Interviewer: The target is CRP-like protein Clp, from Pseudomonadota, and its sequence is: MPTQDDPTLAQELTQLYPALDGLDSARLERTLSQAQVVRLPAGTPLFGEGAPCRQFPFVLEGAIRVAKLGDGRELQLYRVTPGESCVLTSSCLVGRRDYPATGVVEQDVRLVVLPLPLFDELMATHAPFRQYVFSLFAERLTELMSLVEAVAFHRLDRRVAGALLGKGRVVHATHQQLADELGSVREIVTRVLRSYSDQGLVRLGRGSIEVLDAAGLRRIADGG
The starting binder, a minibinder of 84 residues, is: MIRIDEFTDEEAMEYIEEAIFIAEEMFQFFVAFFEYFRERRKGKDDGDGDEVKEFFEMMAEFFEILLLAAKAAFEIFWEFIEER

Backbone model:
């Protein structure tokens, strides 16, 4: 019997996954008695695209790399490390679908693996676990927004800088007018201009944009 | 976060592919949990109203981001055409 100062498997699990707090000790121990503790070396396939989705792993040690294969190449999606979970596994378990991607052990793992009936029981009866699953998707939504912003900025910053340099020291144009000129959306032009303002390259006014550092804007316009 | 001036065109395309897959992942999430909440309402209701509200709020935010992403992708495509 472990002492109060030594972490048990249950204590280690709840420290990494606080969403399991609030299960009483008997219930948590029963859950763990029905789960499997699995150790897998780096390189081991954990799940494959199209494989049955029937287990939910908690990661205690190591890392899992999740990737999607297509047309002879691999799109690496994300990594799952201790205290995290694979959102695809949550989705396919709830939806009773096969895995939509591949998971491979990247660094030797120690997992606590819940079979589907235990996952279902937690989802149905333990609100903190449902909220944890929702948080996995909220994190993905945040990442989607970041990727959209990165793509939207990709070429537009050069063109905004060039347009400003071509219009004199004080540019009398709205963000919408610049967006129309550049074939862009006002919201994205606004983000580019705010980035320039944060860098001290421009000062934003009502209906005007003052160029504070033309050399800086020229470096952006030249790609460099 | 990611610096724009450090992107190549190839890197931008990889980000688009990641964005598309994440959007598909989010769509599958909403389908799965929509069915989950529908089944719970058939059997029993109560006590879960806040979760249903949070789900639909996340759904609304997701679709707003999809619209912005579609506009951004279209603008990048159109900008590419104009540079030729």
């Amino acid at each position: 019997m472990p002492t109060q100062d030594d972490p048990t498997l249950a204590q280690e699990l709840t420290q990494l996954y606080p969403a399991l707090d609030g299960l009483d000790s008997a219930r948590l121990e029963r859950t763990l008695s029905q789960a499997q503790v699995v150790r897998l070396p780096a390189g081991t396939p954990l799940f494959g695209e199209g494989a049955p989705c029937r287990q939910f792993p908690f990661v205690l040690e190591g890392a899992i790399r999740v990737a999607k294969l297509g047309d002879g190449r691999e799109l690496q999606l994300y990594r799952v490390t201790p205290g995290e979970s694979c959102v695809l596994t949550s989705s396919c378990l709830v939806g009773r679908r096969d895995y939509p991607a591949t998971g491979v052990v990247e660094q030797d793992v120690r997992l606590v693996v819940l079979p589907l009936p235990l996952f279902d029981e937690l989802m149905a009866t333990h609100a903190p676990f449902r909220q944890y699953v929702f948080s996995l998707f909220a994190e993905r939504l945040t990442e989607l927004m970041s990727l959209v912003e990165a793509v939207a900025f990709h070429r537009l910053d050069r063109r905004v800088a060039g347009a400003l340099l071509g219009k004199g020291r004080v540019v009398h144009a709205t963000h919408q007018q610049l967006a129309d000129e550049l074939g862009s959306v006002r919201e994205i032009v606004t983000r580019v201009l705010r980035s320039y303002s944060d860098q001290g390259l421009v000062r934003l006014g009502r209906g005007s944009i003052e160029v504070l550092d033309a050399a800086g804007l020229r470096r952006i316009a030249d790609g460099g | 976060m990611i610096r724009i001036d450090e992107f190549t065109d190839e890197e931008a395309m990889e980000y688009i592919e990641e964005a598309i897959f994440i959007a598909e992942e989010m769509f599958q999430f909403f389908v799965a949990f929509f069915e989950y909440f529908r089944e719970r309402r058939k059997g029993k209701d109560d006590g879960d109203g806040d979760e249903v509200k949070e789900f639909f709020e996340m759904m609304a935010e997701f679709f707003e981001i999809l619209l912005l992403a579609a506009k951004a992708a279209f603008e990048i495509f159109w900008e590419f055409i104009e540079e030729r």
Structures and outcomes here are all computed from modelled interfaces; none comes from an experiment.

Interviewer: The first trial makes one mutation, E61P, in the binder's second helix. Gain, loss or no change from E61P?

Designer: Loss, according to the prediction, so the starting design remains the incumbent. E61 lies against the target's L141. With P61 the model finds no placement it can trust, so the new contacts are unknown. A likely reason is that proline fits poorly inside a helix, which could disturb the neighbours as well as position 61.

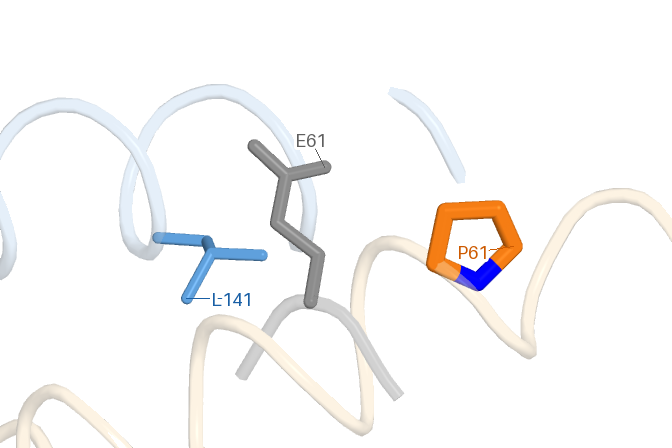
E61P beside the target's L141, with the old side chain in gray, the new one in orange and the target in blue. Dashes in these pictures mark polar contacts in a single prediction; the discussion ignores those that don't recur across predictions.

Interviewer: The next trial combines A12F + M26Y + R40A, all in the first helix. Is binding to the target enhanced by the A12F + M26Y + R40A variant?

Designer: No, it is predicted to be greatly diminished, and the incumbent stays. Before the change, A12 touches the target's H154, M26 nestles among F137, R140 and L141, and R40 sits near R130, a like charge. The mutant has no reliable modelled pose. Perhaps the bulkier F12 and Y26 don't fit where smaller or more flexible side chains did, but the three mutations can't be separated.

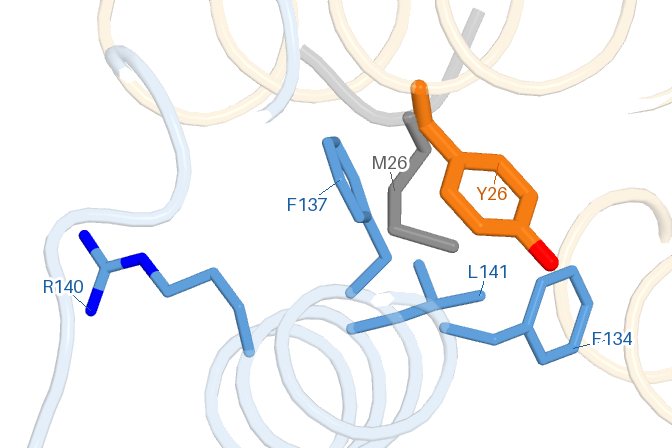
M26Y beside the target's F134, F137, R140 and L141.

Interviewer: Now Q28V + F33H + D48Y, two mutations in the first helix and one in the loop between the helices. Would this variant be preferred over the incumbent for engaging the target?

Designer: No, the incumbent is predicted to bind better. In it, Q28 hydrogen-bonds to the target's R97, and F33 fills a nonpolar area formed by V94, M123, V133 and F134. D48 has no steady contact to lose. The variant's pose is again too uncertain to read. Swapping phenylalanine for the more polar histidine may cost nonpolar contact, though the trial can't assign the loss to F33H alone.

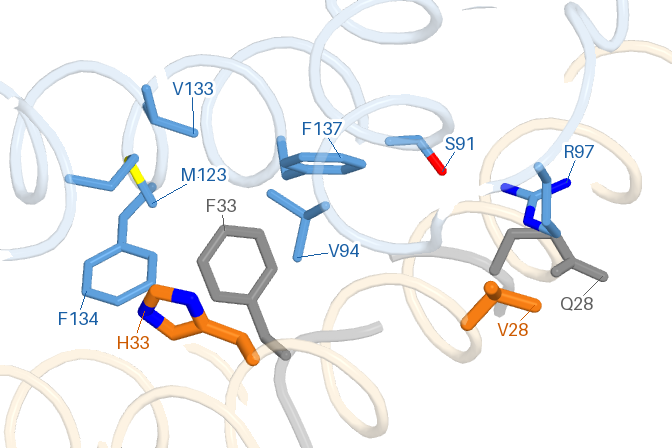
Q28V and F33H beside the target's S91, V94, R97, M123, V133, F134 and F137.

Interviewer: E51R comes next, a single mutation near the start of the second helix. Does it lose or gain affinity relative to the incumbent?

Designer: It is predicted to lose affinity, so the incumbent is unchanged. E51 forms a salt bridge with the target's R130. Arginine reverses the charge, so the likely result is repulsion where there was attraction. The mutant's pose is not dependable, so that remains an inference, but here only one residue has changed.

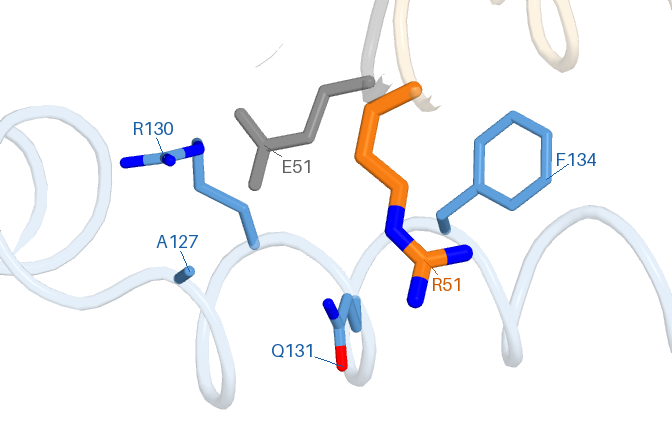
E51R beside the target's A127, R130, Q131 and F134.

Interviewer: Next is A23L, in the first helix. Gain, loss or no change?

Designer: A gain, by prediction, and A23L becomes the incumbent. A23 only grazes the target's L144, while L23 rests firmly against it. Elsewhere, the backbone of F7 gains a hydrogen bond to H154, and M59 and F62 reach F134. Some contacts go: I2 with A150, E61 with L141 and I65 with L144. The larger nonpolar side chain probably suits a leucine neighbour better than alanine's small one.

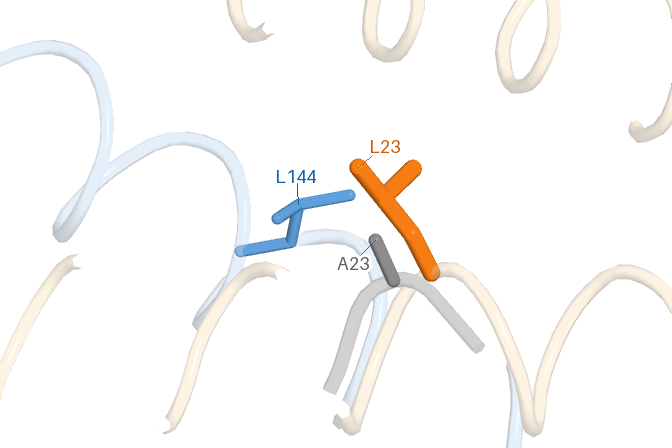
A23L beside the target's L144.

Interviewer: With A23L in place, the trial is M26I. Is binding to the target enhanced by the M26I variant?

Designer: No, it is predicted to be essentially unaltered, so the incumbent is kept. M26 touches the target's F137; I26 touches R140 and L141 instead, and Q28 loses its contact with R97. Both side chains are nonpolar and similar in size, which may be why the exchange comes out about even.

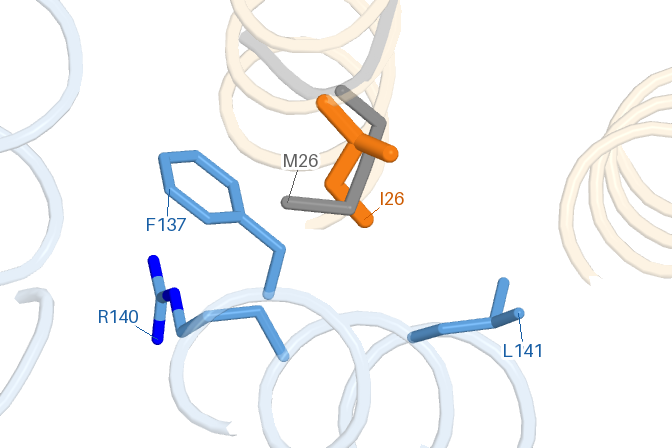
M26I beside the target's F137, R140 and L141.

Interviewer: A19V puts a slightly larger side chain in the first helix. Would the A19V variant be preferred over the incumbent?

Designer: No, the incumbent is predicted to bind better. That is surprising from position 19 alone: A19 touches the target's L147, and V19 touches L144, L147 and V148. The losses lie elsewhere. D9 gives up its hydrogen bond to H154, Y15 leaves A150 and F77 leaves V148. Those losses may outweigh the local gain, but the contacts don't settle why they occur.

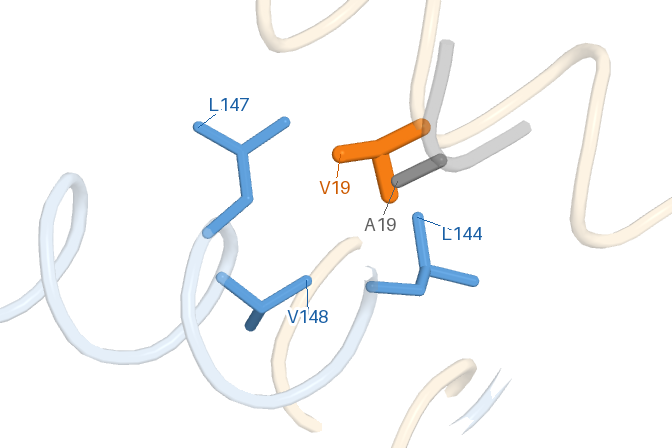
A19V beside the target's L144, L147 and V148.

Interviewer: The next trial joins E18L + R40L in the first helix with A69T in the second. Does the variant lose or gain affinity relative to the incumbent?

Designer: It is predicted to gain affinity, and all three mutations are carried forward. E18 has a salt bridge with the target's R140 and touches L75 and L147. L18 gives up the salt bridge but meets L75, L77 and L147. R40 scarcely reaches A124, whereas L40 meets D120, M123 and A124. T69 makes firmer contact with L141 and L144 than A69 did. The added nonpolar contact probably helps, but the trial doesn't show how much each mutation contributes.

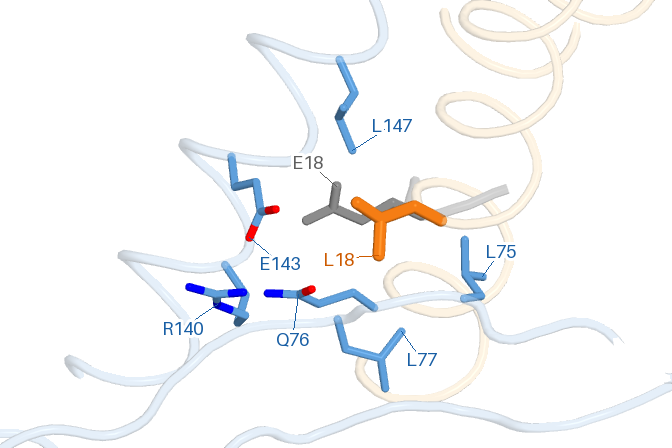
E18L beside the target's L75, Q76, L77, R140, E143 and L147.

Interviewer: On that new incumbent, the mutations are F29G + F33E in the first helix and F77Y in the second. Gain, loss or no change?

Designer: A large loss, by prediction, so the incumbent stands. F29 covers the target's S91, V94 and F137, F33 meets V94, and F77 meets V148 and V151. No trustworthy pose emerges for the mutant. Glycine and glutamate both remove a large aromatic side chain from a mostly nonpolar area, a plausible cause, although F77Y changes at the same time.

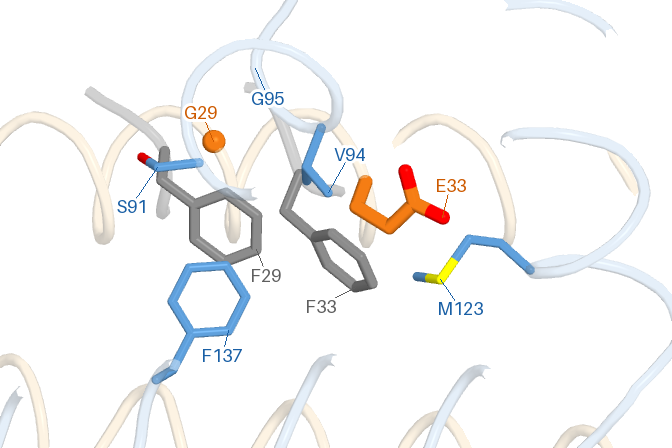
F29G and F33E beside the target's S91, V94, G95, M123 and F137.

Interviewer: Then D5Y + Q28G + Y36N, one mutation in the leading loop and two in the first helix. Is binding to the target enhanced?

Designer: No, it is predicted to be essentially unaltered, and the incumbent stays. Position 5 has no steady target contact before or after. Q28 hydrogen-bonds to the target's R97, which G28 hardly reaches. Y36 touches V94, R96, D120 and M123 and hydrogen-bonds to D120; N36 instead hydrogen-bonds to the backbone of V94. The backbone of E25 also gains a hydrogen bond to S91, while E17 loses its salt bridge with R73. Gains and losses may roughly cancel.

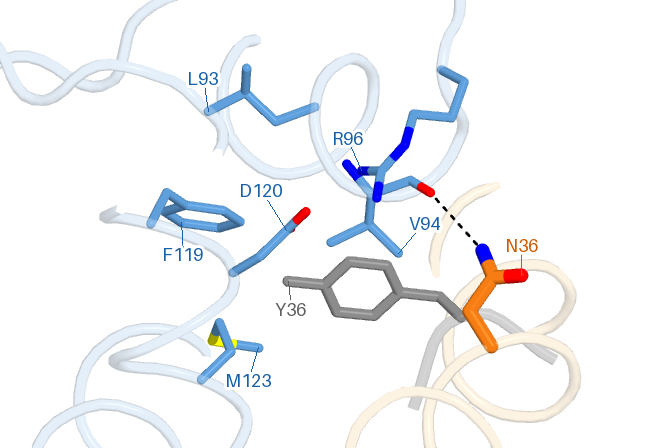
Y36N beside the target's L93, V94, R96, F119, D120 and M123.

Interviewer: Position 36 changes again in I4Y + D9H + Y36H. Would this variant be preferred over the incumbent?

Designer: No, the incumbent is predicted to bind far better. D9 has a hydrogen bond to the target's H154 and a salt bridge with R158; H9 has no steady contact. I4 touches F153, while Y4 moves to H154 and hydrogen-bonds to it through its backbone. H36 has only faint contact with the residues Y36 engaged. Losing the negative charge of D9 is a likely contributor, but the three mutations came together.

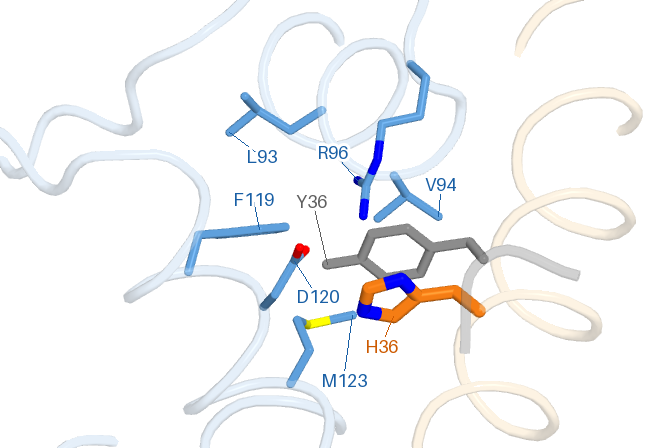
Y36H beside the target's L93, V94, R96, F119, D120 and M123.

Interviewer: T8V + E51F + E83I spreads its mutations over the leading loop and both ends of the second helix. Does it lose or gain affinity?

Designer: It is predicted to lose a great deal of affinity, so the incumbent holds. E83 has a salt bridge with the target's R155, and I83 has no steady contact. D9 also loses its salt bridge with R158. E51 touches A127 in the incumbent, and F51 touches R130. Position 8 has only slight contact either way. Isoleucine can't replace glutamate's charge beside an arginine, which may explain part of the loss, but not a measurable share.

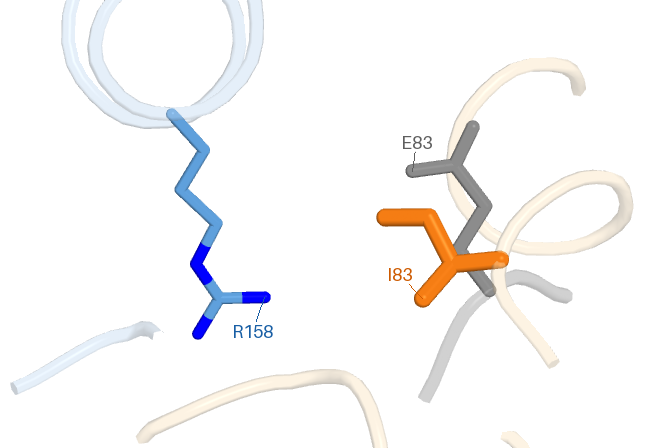
E83I beside the target's R158, with the old binder laid onto the new pose.

Interviewer: I22E puts a charge in the middle of the first helix. Gain, loss or no change?

Designer: A gain, by prediction, and I22E joins the incumbent. I22 touches the target's R140 and E143. E22 forms a salt bridge with R140 and also touches L77 and L144. F7 and A12 gain contact with V151, and I16 with V148. In exchange, E17 loses its salt bridge with R73, Y15 its contact with A150 and L18 its contact with L147. The opposite charge facing R140 is the likeliest reason for the gain.

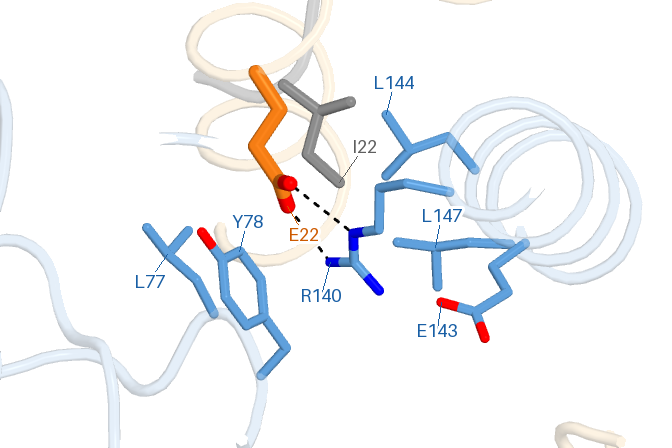
I22E beside the target's L77, Y78, R140, E143, L144 and L147.

Interviewer: L18I revisits one of the leucines carried forward. Is binding to the target enhanced by the L18I variant?

Designer: No, it is predicted to be essentially unaltered, so L18 stays. L18 touches the target's K68, L75 and L77; I18 keeps L75 and L77 but not K68. The salt bridge to R73 passes from E14 to E17. Leucine and isoleucine are alike in size and polarity, which fits the even result.

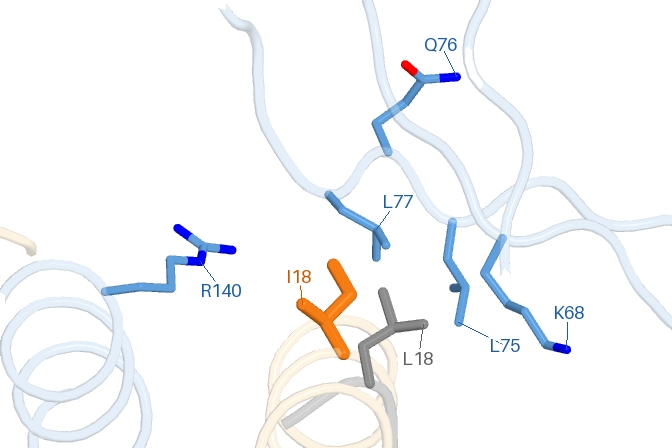
L18I beside the target's K68, L75, Q76, L77 and R140.

Interviewer: A72L enlarges a small side chain in the second helix. Would the A72L variant be preferred over the incumbent?

Designer: No; neither is predicted to bind better, and the incumbent is kept. A72 only skims the target's V148, while L72 makes proper contact with V148 and E149. Meanwhile I65 loses M145 and T69 loses L141. The new contact may simply be offset by those losses.

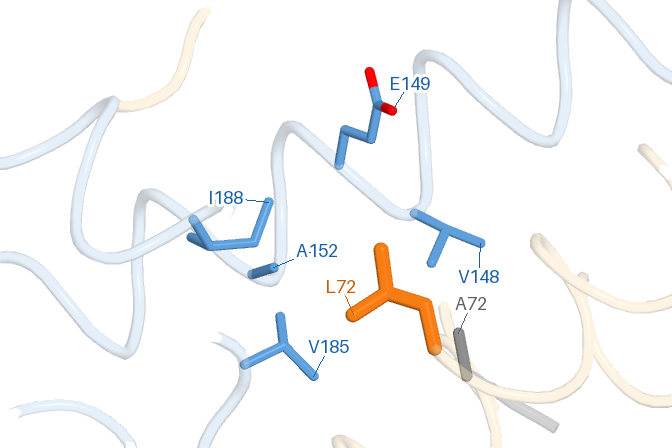
A72L beside the target's V148, E149, A152, V185 and I188.

Interviewer: Which design finishes as the best?

Designer: The incumbent carrying A23L, E18L + R40L + A69T and I22E. It is predicted to bind far better than the starting design, and its modelled interface is confident. Its sequence is: MIRIDEFTDEEAMEYIELAIFELEEMFQFFVAFFEYFRELRKGKDDGDGDEVKEFFEMMAEFFEILLLTAKAAFEIFWEFIEER

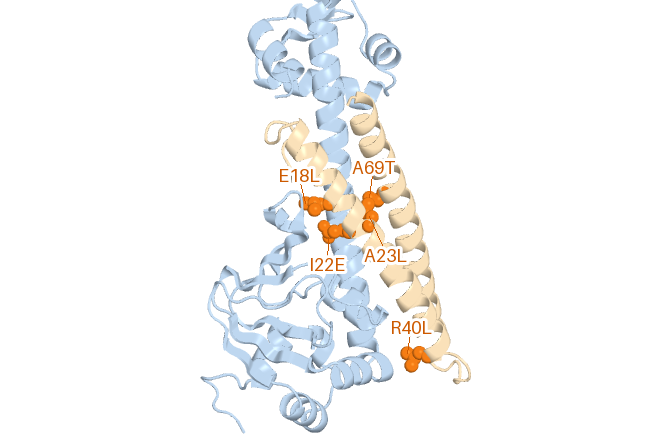
The whole final complex, with the target in pale blue, the binder in pale orange and the side chains that differ from the start as orange spheres.

Interviewer: What does this target want from a binder?

Designer: The predictions favor a first helix with a nonpolar face and charges placed at its edges. F29 and F33 cover the target's V94, M123, F134 and F137 region, and the trials that replace them with glycine, histidine or glutamate all do worse, though always alongside other mutations. L23 suits L144, on the evidence of a single mutation. At position 18, leucine and isoleucine look interchangeable against L75 and L77. L40 arrives in a successful group, so its own share is unknown.

The target's arginines favor acidic partners. E22 facing R140 has the clearest support, because I22E is tested alone. E51R, also alone, warns against a positive charge near R130. D9 with H154 and R158, and E83 with R155, look worth keeping, but the evidence comes from mixed trials.

The predictions also advise against proline at position 61 and against assuming that more bulk always helps: A23L gains, A72L changes nothing and A19V loses. Positions 26 and 36 tolerate some changes, M26I alone and Y36N in a group, while M26Y and Y36H appear only in groups that fail.